# Designing a nanobody against a NUDIX hydrolase

The target, a NUDIX hydrolase from Actinomycetes: MVRRADGRVLCIRRRDDGTWQIPGGVLEAGEHIPAGLRREVLEETGLAVEPVRLTGVYLNVVRNVVALVFACRLASDAGEASTQTEESAEISWLTLDEIRQRSVPAFAIRVLDACADNAETAIRSHDGLNLIAAGLEGSIADAS

The starting binder, a nanobody (VHH): EVQLVESGGGLVQAGGSLRLSCVASGIDIRNGFLAWYRQPPGNERDWVATIAGDLIYYADSVKGRFTVSRDNAKNTLYLQMNSLEPEDTATYYCWDKLNKIWGQGTLVTVSS

In silico complex, binder last:
């Protein structure tokens, strides 16, 4: 999650399903987590970023996929965002309200968690669309 | 078990309209993450439209011509296709993104 000084968040619109989300992707074999994050954001948006803090961990219980979300800063030599990329039909800086309106709940919550005033890392479960209450009850055991 | 069955395809003249249906079983379409894709003859499958809860998304090539809707009582997803062009000729598929299940497809042919 990359947030600008005006409070807007870097988001992409997926070409394959039209949905809006923060940039990200799958970690490649042998790739360290910070390197994979920098690579995915650069590939999807054209921006160089540095991870600052882990803000949340999200389990898709249907696909058995764990997502890590980081708060990031633009690198000091970051250029301008691309207008589109191979995977992103559109790249934009969205307000939190626009994110709530354009992103499915399971992905919108990632931004809200990263923008929360507390320093705690969120741990949540979802089905790919909606949050699952069991994740809130199941803490570390659900994350295993 | 999740199943998707498409219907409503056929031959239509350019400029005409057609409505496709996708009947779902094994899921509640109200809470579904469903999409329409199409595969033109000899080409790859292309994304057309997505419905995810209350959110609806369209590919730029179909915006303003195609409309997605659902009937929760019939557990059915619709694709209303207006102002059809020969380039819209394809097999249309319904897809459940959450369960990764495809329907069998329904053929739409738009003649000039």
């Amino acid at each position: 999650m990359v947030r600008r000084a005006d409070g807007r968040v870097l988001c992409i619109r997926r070409r394959d399903d039209g949905t809006w989300q923060i940039p990200g992707g799958v970690l490649e074999a042998g790739e360290h987590i910070p390197a994979g994050l920098r690579r995915e954001v650069l590939e999807e948006t054209g921006l160089a970023v540095e991870p600052v803090r882990l803000t949340g961990v999200y389990l898709n219980v249907v696909r058995n996929v764990v997502a890590l979300v980081f708060a990031c800063r633009l690198a000091s030599d970051a250029g301008e965002a691309s207008t589109q990329t191979e995977e992103s039909a559109e790249i934009s800086w969205l307000t939190l309200d626009e994110i709530r309106q354009r992103s499915v709940p399971a992905f919108a919550i990632r931004v809200l968690d990263a923008c929360a005033d507390n320093a705690e890392t969120a741990i949540r479960s979802h089905d790919g669309l909606n949050l699952i209450a069991a994740g809130l009850e199941g803490s570390i055991a659900d994350a295993s | 078990e999740v199943q998707l069955v498409e219907s409503g395809g056929g031959l239509v003249q350019a400029g005409g309209s057609l409505r496709l249906s996708c009947v779902a079983s094994g899921i509640d379409i109200r809470n579904g993450f469903l999409a329409w894709y199409r595969q033109p003859p000899g080409n790859e499958r292309d994304w057309v439209a997505t419905i995810a809860g209350d959110l609806i998304y369209y590919a730029d090539s179909v915006k303003g011509r195609f409309t997605v809707s659902r009937d929760n009582a019939k557990n059915t997803l619709y694709l209303q296709m207006n102002s059809l062009e020969p380039e819209d000729t394809a097999t249309y598929y319904c897809w459940d993104k959450l369960n990764k299940i495809w329907g069998q497809g329904t053929l739409v042919t738009v003649s000039s």

The site on the target takes in the strands and loop from Arg13 to Thr19, helical Arg100 to Arg102 with the following Ser103 and Val104, and loop residues Val62, Arg63 and Asp127 to Asn130. Every verdict on binding here, like every structure, comes from computation rather than measurement. Residues are numbered sequentially along each chain, not by an antibody scheme. All replacements are in the binder, and each variant is made from and compared with the parent sequence, the best design so far.

1. What does Ala52Pro/Tyr57Glu/Leu98Ile do? In CDR2, Ala52 grazes target Val104 and Leu129, while Tyr57 lies on target Gly18 and Thr19 and hydrogen-bonds to the Arg102 backbone. Leu98, in CDR3, rests on target Gly128. Prediction: The modelled interface deteriorates sharply, leaving no reliable pose. Losing the ring or constraining CDR2 with proline could be responsible, but the three effects cannot be separated.

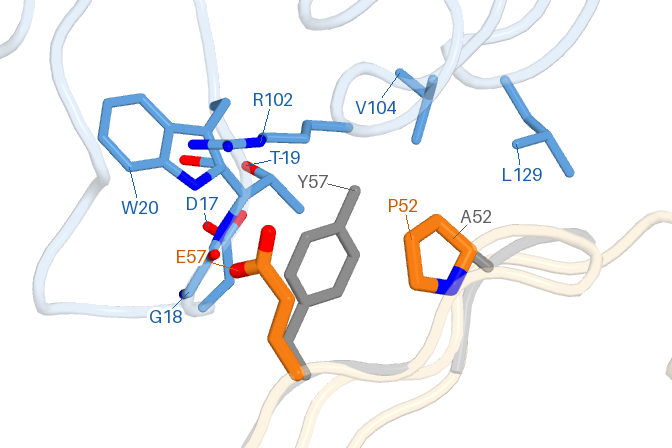
Tyr57Glu and Ala52Pro are laid onto the parent's pose near target Gly18, Thr19, Arg102 and Val104, with old side chains gray, new ones orange and target residues blue. The close-ups each come from a single predicted structure, whose polar contacts are dashed; a bond that most other predictions lack is treated as absent in the text.

2. How does Gly32Ser/Tyr57Phe fare? Gly32, in CDR1, only brushes target Leu129, and Tyr57 has its contacts with target Gly18, Thr19 and the Arg102 backbone. Prediction: Predicted affinity is higher, and this becomes the parent sequence. Phe57 gives up the hydrogen bond but lies against all three target residues, while Ser32 remains marginal. Binder Phe33 and Thr50 gain packing against target Asp17. Ring packing seems able to stand in for the bond, though neither replacement can be credited alone.

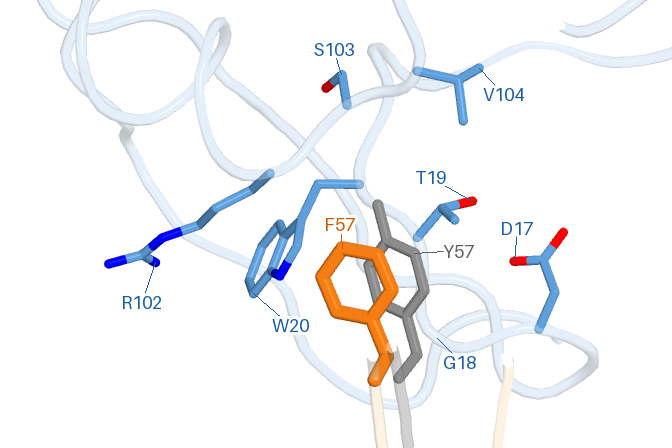
Tyr57Phe is shown with target Gly18, Thr19 and Arg102.

3. What follows from Leu55Lys? This CDR2 leucine sits against target Ser103 and Val104. Prediction: The replacement is predicted to be beneficial and is carried forward. Lys55 hydrogen-bonds to the backbone of target Arg100 and Ser103 and leans on Gln101, and binder Leu98 gains contact with target Leu129. Backbone carbonyls are often exposed where a helix ends, so a long side chain tipped with a positive hydrogen-bond donor probably suits this spot.

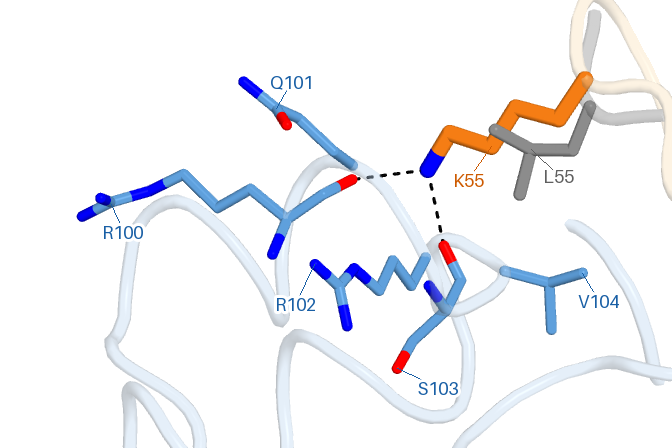
Leu55Lys appears beside target Arg100, Gln101, Ser103 and Val104.

4. What about Asn31Thr/Lys55Ala? Asn31, in CDR1, skims target Leu129 and Asn130, and Lys55 bonds to the target backbone at Arg100 and Ser103. Prediction: Predicted affinity is far lower, and the binder cannot be placed with confidence. Alanine cannot make lysine's side-chain hydrogen bonds, a likely cause, although Thr31 may contribute.

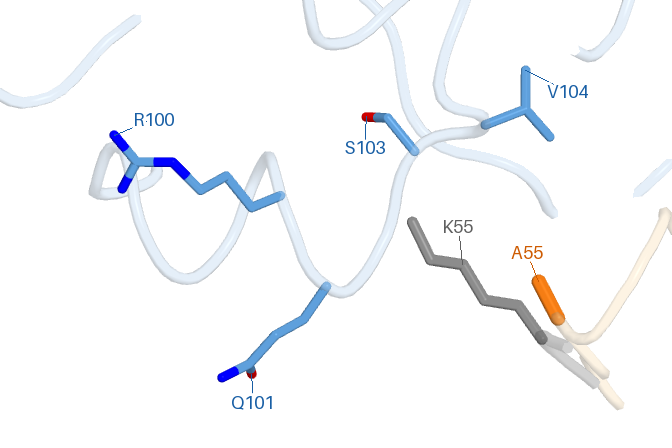
Lys55Ala is drawn with target Arg100, Gln101 and Ser103.

5. How does the interface respond to Phe33Leu/Phe57Met/Lys100Ile? Phe33, in CDR1, contacts target Asp17, Thr19 and Val104, and Phe57 covers target Gly18, Thr19 and Arg102. Lys100, in CDR3, lies against the similarly charged target Arg63. Prediction: The combination is predicted to be strongly deleterious, with no dependable pose. Removing two flat rings may cost more than relieving the charge repulsion could return.

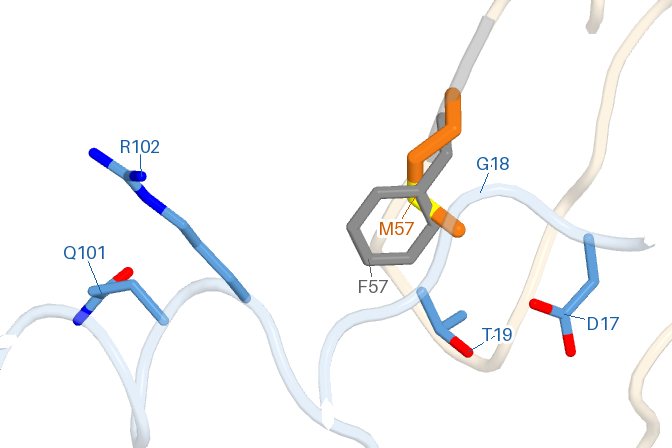
Phe57Met is seen near target Gly18, Thr19 and Arg102.

6. What happens with Phe33Val/Phe57Leu/Lys97Tyr? Both phenylalanines touch target Thr19 and residues around it. Lys97, in CDR3, forms salt bridges with target Asp16 and Asp17, though it is also near the positive Arg14. Prediction: The modelled interface deteriorates greatly, and no convincing arrangement emerges. Two rings and a complementary charge disappear together, and any of these losses could matter.

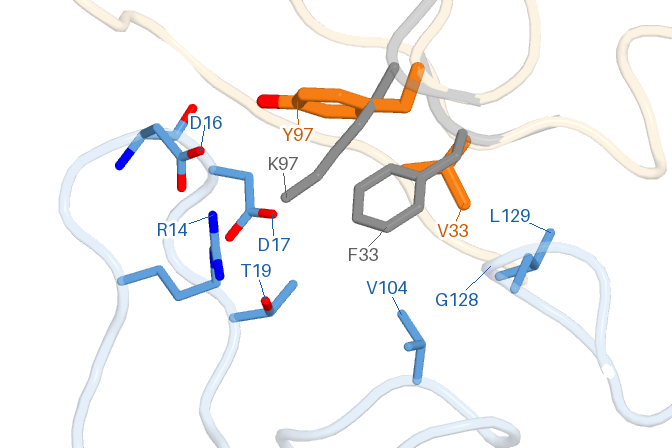
Lys97Tyr and Phe33Val are laid onto the parent's pose beside target Arg14, Asp16, Asp17, Thr19 and Val104.

7. Where does Ser32Glu/Lys55Asn lead? Ser32 has only glancing contact with target Leu129, while Lys55 reaches target Arg100, Gln101 and Ser103. Prediction: Predicted affinity is much lower, and the binder's position is uncertain. Asparagine can donate hydrogen bonds but is neutral and perhaps too short to replace lysine. The new negative charge at binder position 32 may also play a part.

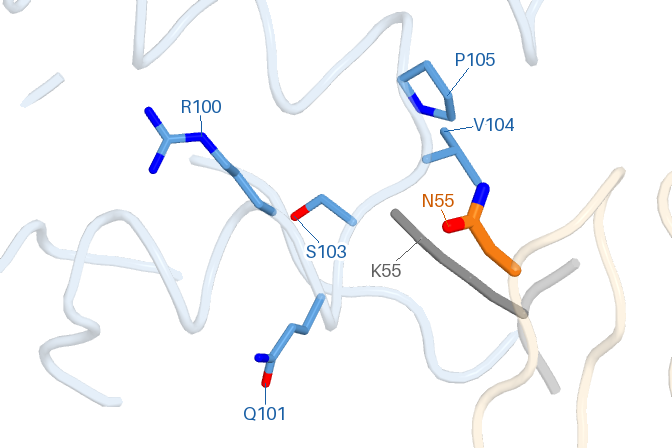
Lys55Asn is shown alongside target Arg100, Gln101 and Ser103.

8. What is the effect of Phe33Met/Ala52Pro/Lys55Arg? Phe33 meets target Asp17, Thr19 and Val104, Ala52 lightly touches target Val104 and Leu129, and Lys55 bonds to the end of the target helix. Prediction: This set is predicted to be highly deleterious and yields no trustworthy pose. Keeping a positive charge at binder position 55 is not enough here, but with a ring lost and a proline added, arginine itself cannot be judged.

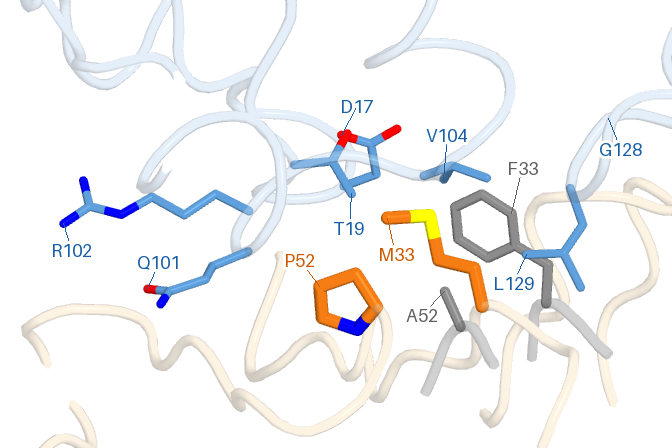
Phe33Met and Ala52Pro appear with target Asp17, Thr19, Val104 and Leu129.

9. How does Thr50Ser/Ala52Ser compare with the parent sequence? Thr50, in CDR2, sits against target Asp17 and hydrogen-bonds to its backbone, and Ala52 just reaches target Val104 and Leu129. Prediction: The modelled interface deteriorates severely, with no clear placement of the binder. Serine keeps threonine's hydroxyl, so the contacts do not readily explain so large a loss. The missing methyl group or added polarity near hydrophobic target residues might be involved.

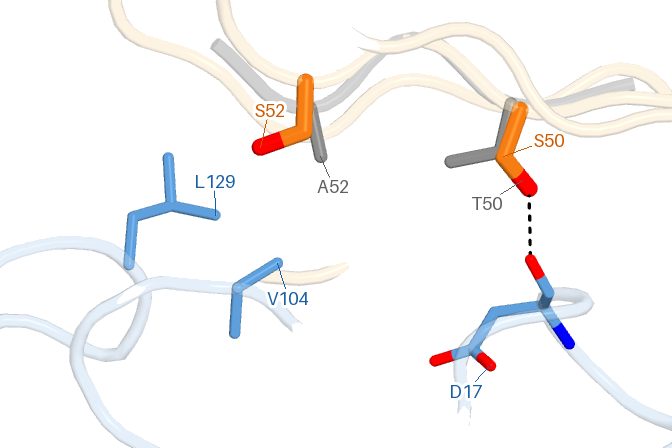
Thr50Ser and Ala52Ser are drawn near target Asp17, Val104 and Leu129.

10. What comes of Phe57Tyr/Lys100Gln? Phe57 rests on target Gly18, Thr19 and Arg102, and Lys100 adjoins target Arg63. Prediction: The pair is predicted to be neutral, so the parent sequence stays. Tyr57 regains its bond to the target Arg102 backbone, and Gln100 touches target Arg63 without charge repulsion. However, binder Phe33 and Thr50 lose packing on target Val104 and Asp17 respectively, and Lys55 trades its bond to target Ser103 for simple contact. The gains and losses plausibly cancel.

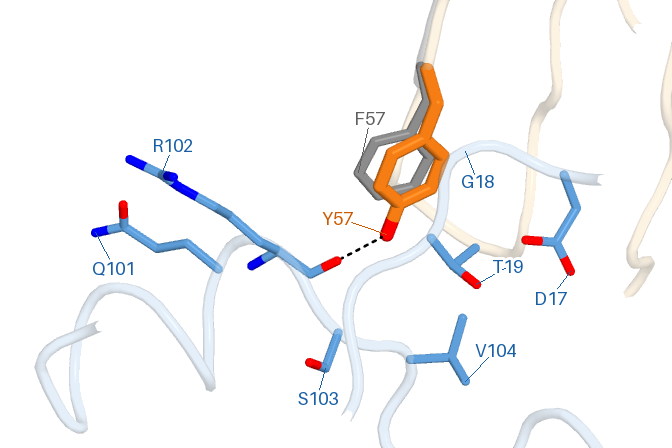
Phe57Tyr is pictured with target Gly18, Thr19 and Arg102.

11. What does Phe57Leu do on its own? The ring being replaced spans target Gly18, Thr19 and Arg102. Prediction: Predicted affinity is lower. Leu57 keeps only target Thr19, binder Lys55 loses its bond to target Ser103, and binder Leu98 parts from target Leu129. Hydrophobicity alone appears insufficient, probably because a flat ring covers this glycine-containing strand better than a branched chain does.

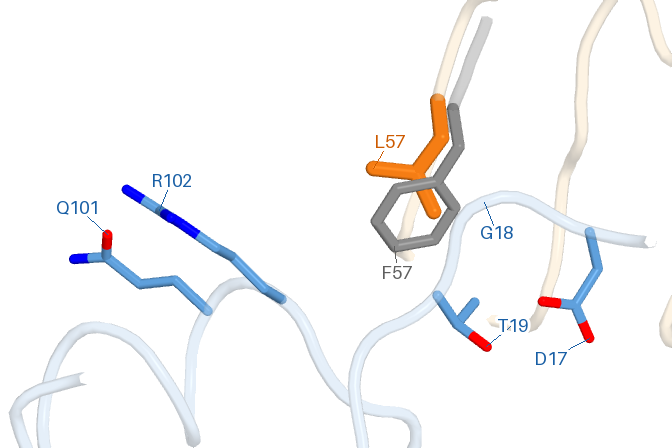
Phe57Leu is seen beside target Gly18, Thr19 and Arg102.

12. How does Lys55Ile/Phe57Tyr/Lys100Gln turn out? Lys55 bonds to target Arg100 and Ser103, Phe57 lies over target Gly18, Thr19 and Arg102, and Lys100 neighbours target Arg63. Prediction: The modelled interface deteriorates. Ile55 merely touches target Ser103, and binder Phe33 and Thr50 lose packing. Since the other two replacements are neutral together in variant 10, the decline points to Lys55Ile, most likely through the loss of hydrogen bonding to the target backbone.

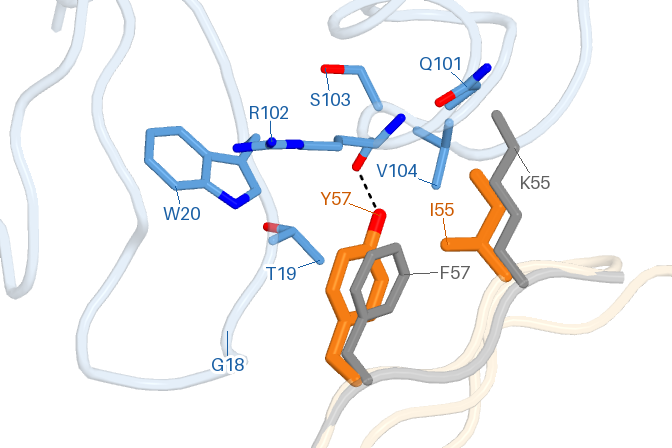
Phe57Tyr and Lys55Ile are shown with target Gly18, Thr19, Arg102 and Ser103.

13. What results from Arg30Asp/Ile56Leu/Lys100Asp? Arg30 in CDR1 and Ile56 in CDR2 make no consistent contact with the target, while Lys100 lies against target Arg63. Prediction: Predicted affinity is higher, and all three enter the parent sequence. Asp30 and Leu56 still lack lasting contacts, and Asp100 only grazes target Arg63. Binder Asn31 gains a hydrogen bond to target Asn130, and framework Tyr37 gains packing against target Asp16. Relief of charge repulsion may help, but no new salt bridge appears at Asp100, and variant 10 also removes the lysine without a net gain, so the credit stays with the group.

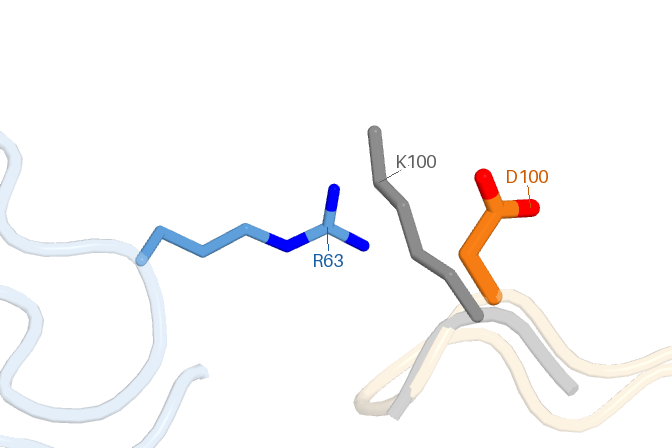
Lys100Asp is drawn next to target Arg63.

14. What does Phe33Glu change? The phenylalanine contacts target Asp17, Thr19 and Val104. Prediction: This replacement is predicted to be deleterious. Glu33 touches only target Asp17, bringing two negative charges together, and binder Asn31 loses its bond to target Asn130. Lost packing and repulsion probably both count.

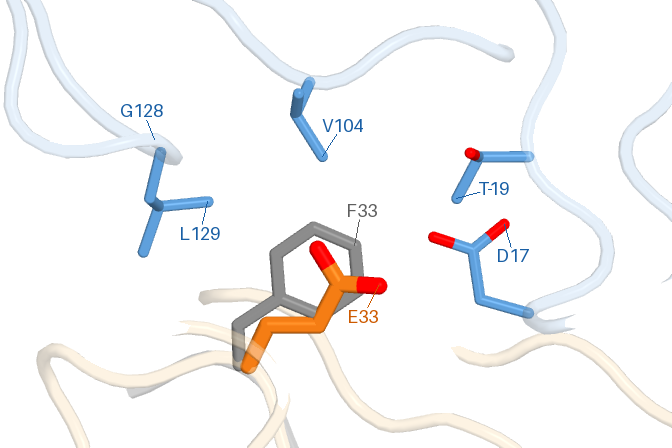
Phe33Glu appears among target Asp17, Thr19 and Val104.

15. How does Ser32Ala fare? The serine makes only faint contact with target Leu129. Prediction: Predicted affinity is essentially unchanged, and the parent sequence is kept. Ala32 brushes the same residue, suggesting that the hydroxyl adds little.

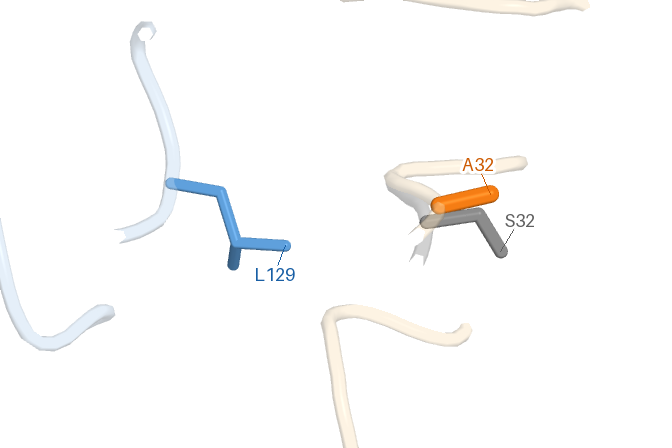
Ser32Ala is shown near target Leu129.

The best design overall is variant 13: EVQLVESGGGLVQAGGSLRLSCVASGIDIDNSFLAWYRQPPGNERDWVATIAGDKLFYADSVKGRFTVSRDNAKNTLYLQMNSLEPEDTATYYCWDKLNDIWGQGTLVTVSS

It carries Arg30Asp/Gly32Ser/Leu55Lys/Ile56Leu/Tyr57Phe/Lys100Asp. Its predicted affinity is far higher than that of the starting binder, although confidence in the modelled interface is only moderate.

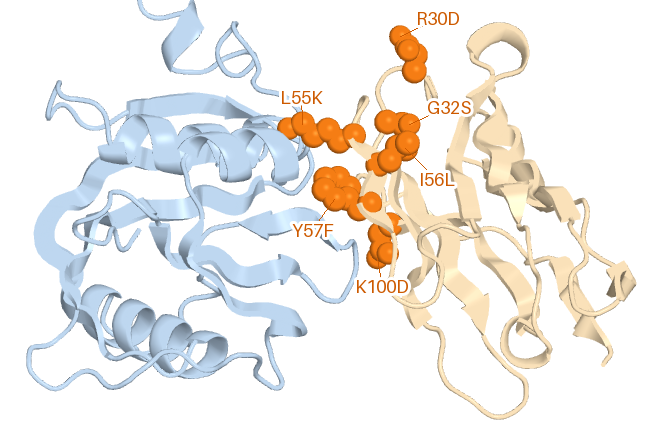
The whole final complex is shown with the target pale blue, the binder pale orange and side chains that differ from the start as orange spheres.

Against this target, the predictions favor aromatic rings at binder positions 33 and 57: phenylalanine at 33 against target Asp17, Thr19 and Val104, and phenylalanine, or perhaps tyrosine, at 57 over target Gly18, Thr19 and Arg102. They favor lysine at 55, donating hydrogen bonds to the backbone where the target helix ends. Binder Tyr37, Trp47, Thr50 and Lys97 hold the target's acidic Asp16–Asp17 loop through packing, hydrogen bonds and salt bridges, and binder Leu98 covers target Gly128 and Leu129, though none of these is tested alone. Position 32 accepts serine or alanine, and aspartate at 100 is favored in company with Asp30 and Leu56. The predictions argue against an acid at 33, leucine at 57 and a branched hydrophobic residue at 55. Replacing Ala52 also calls for caution, since every combination that does so has far lower predicted affinity.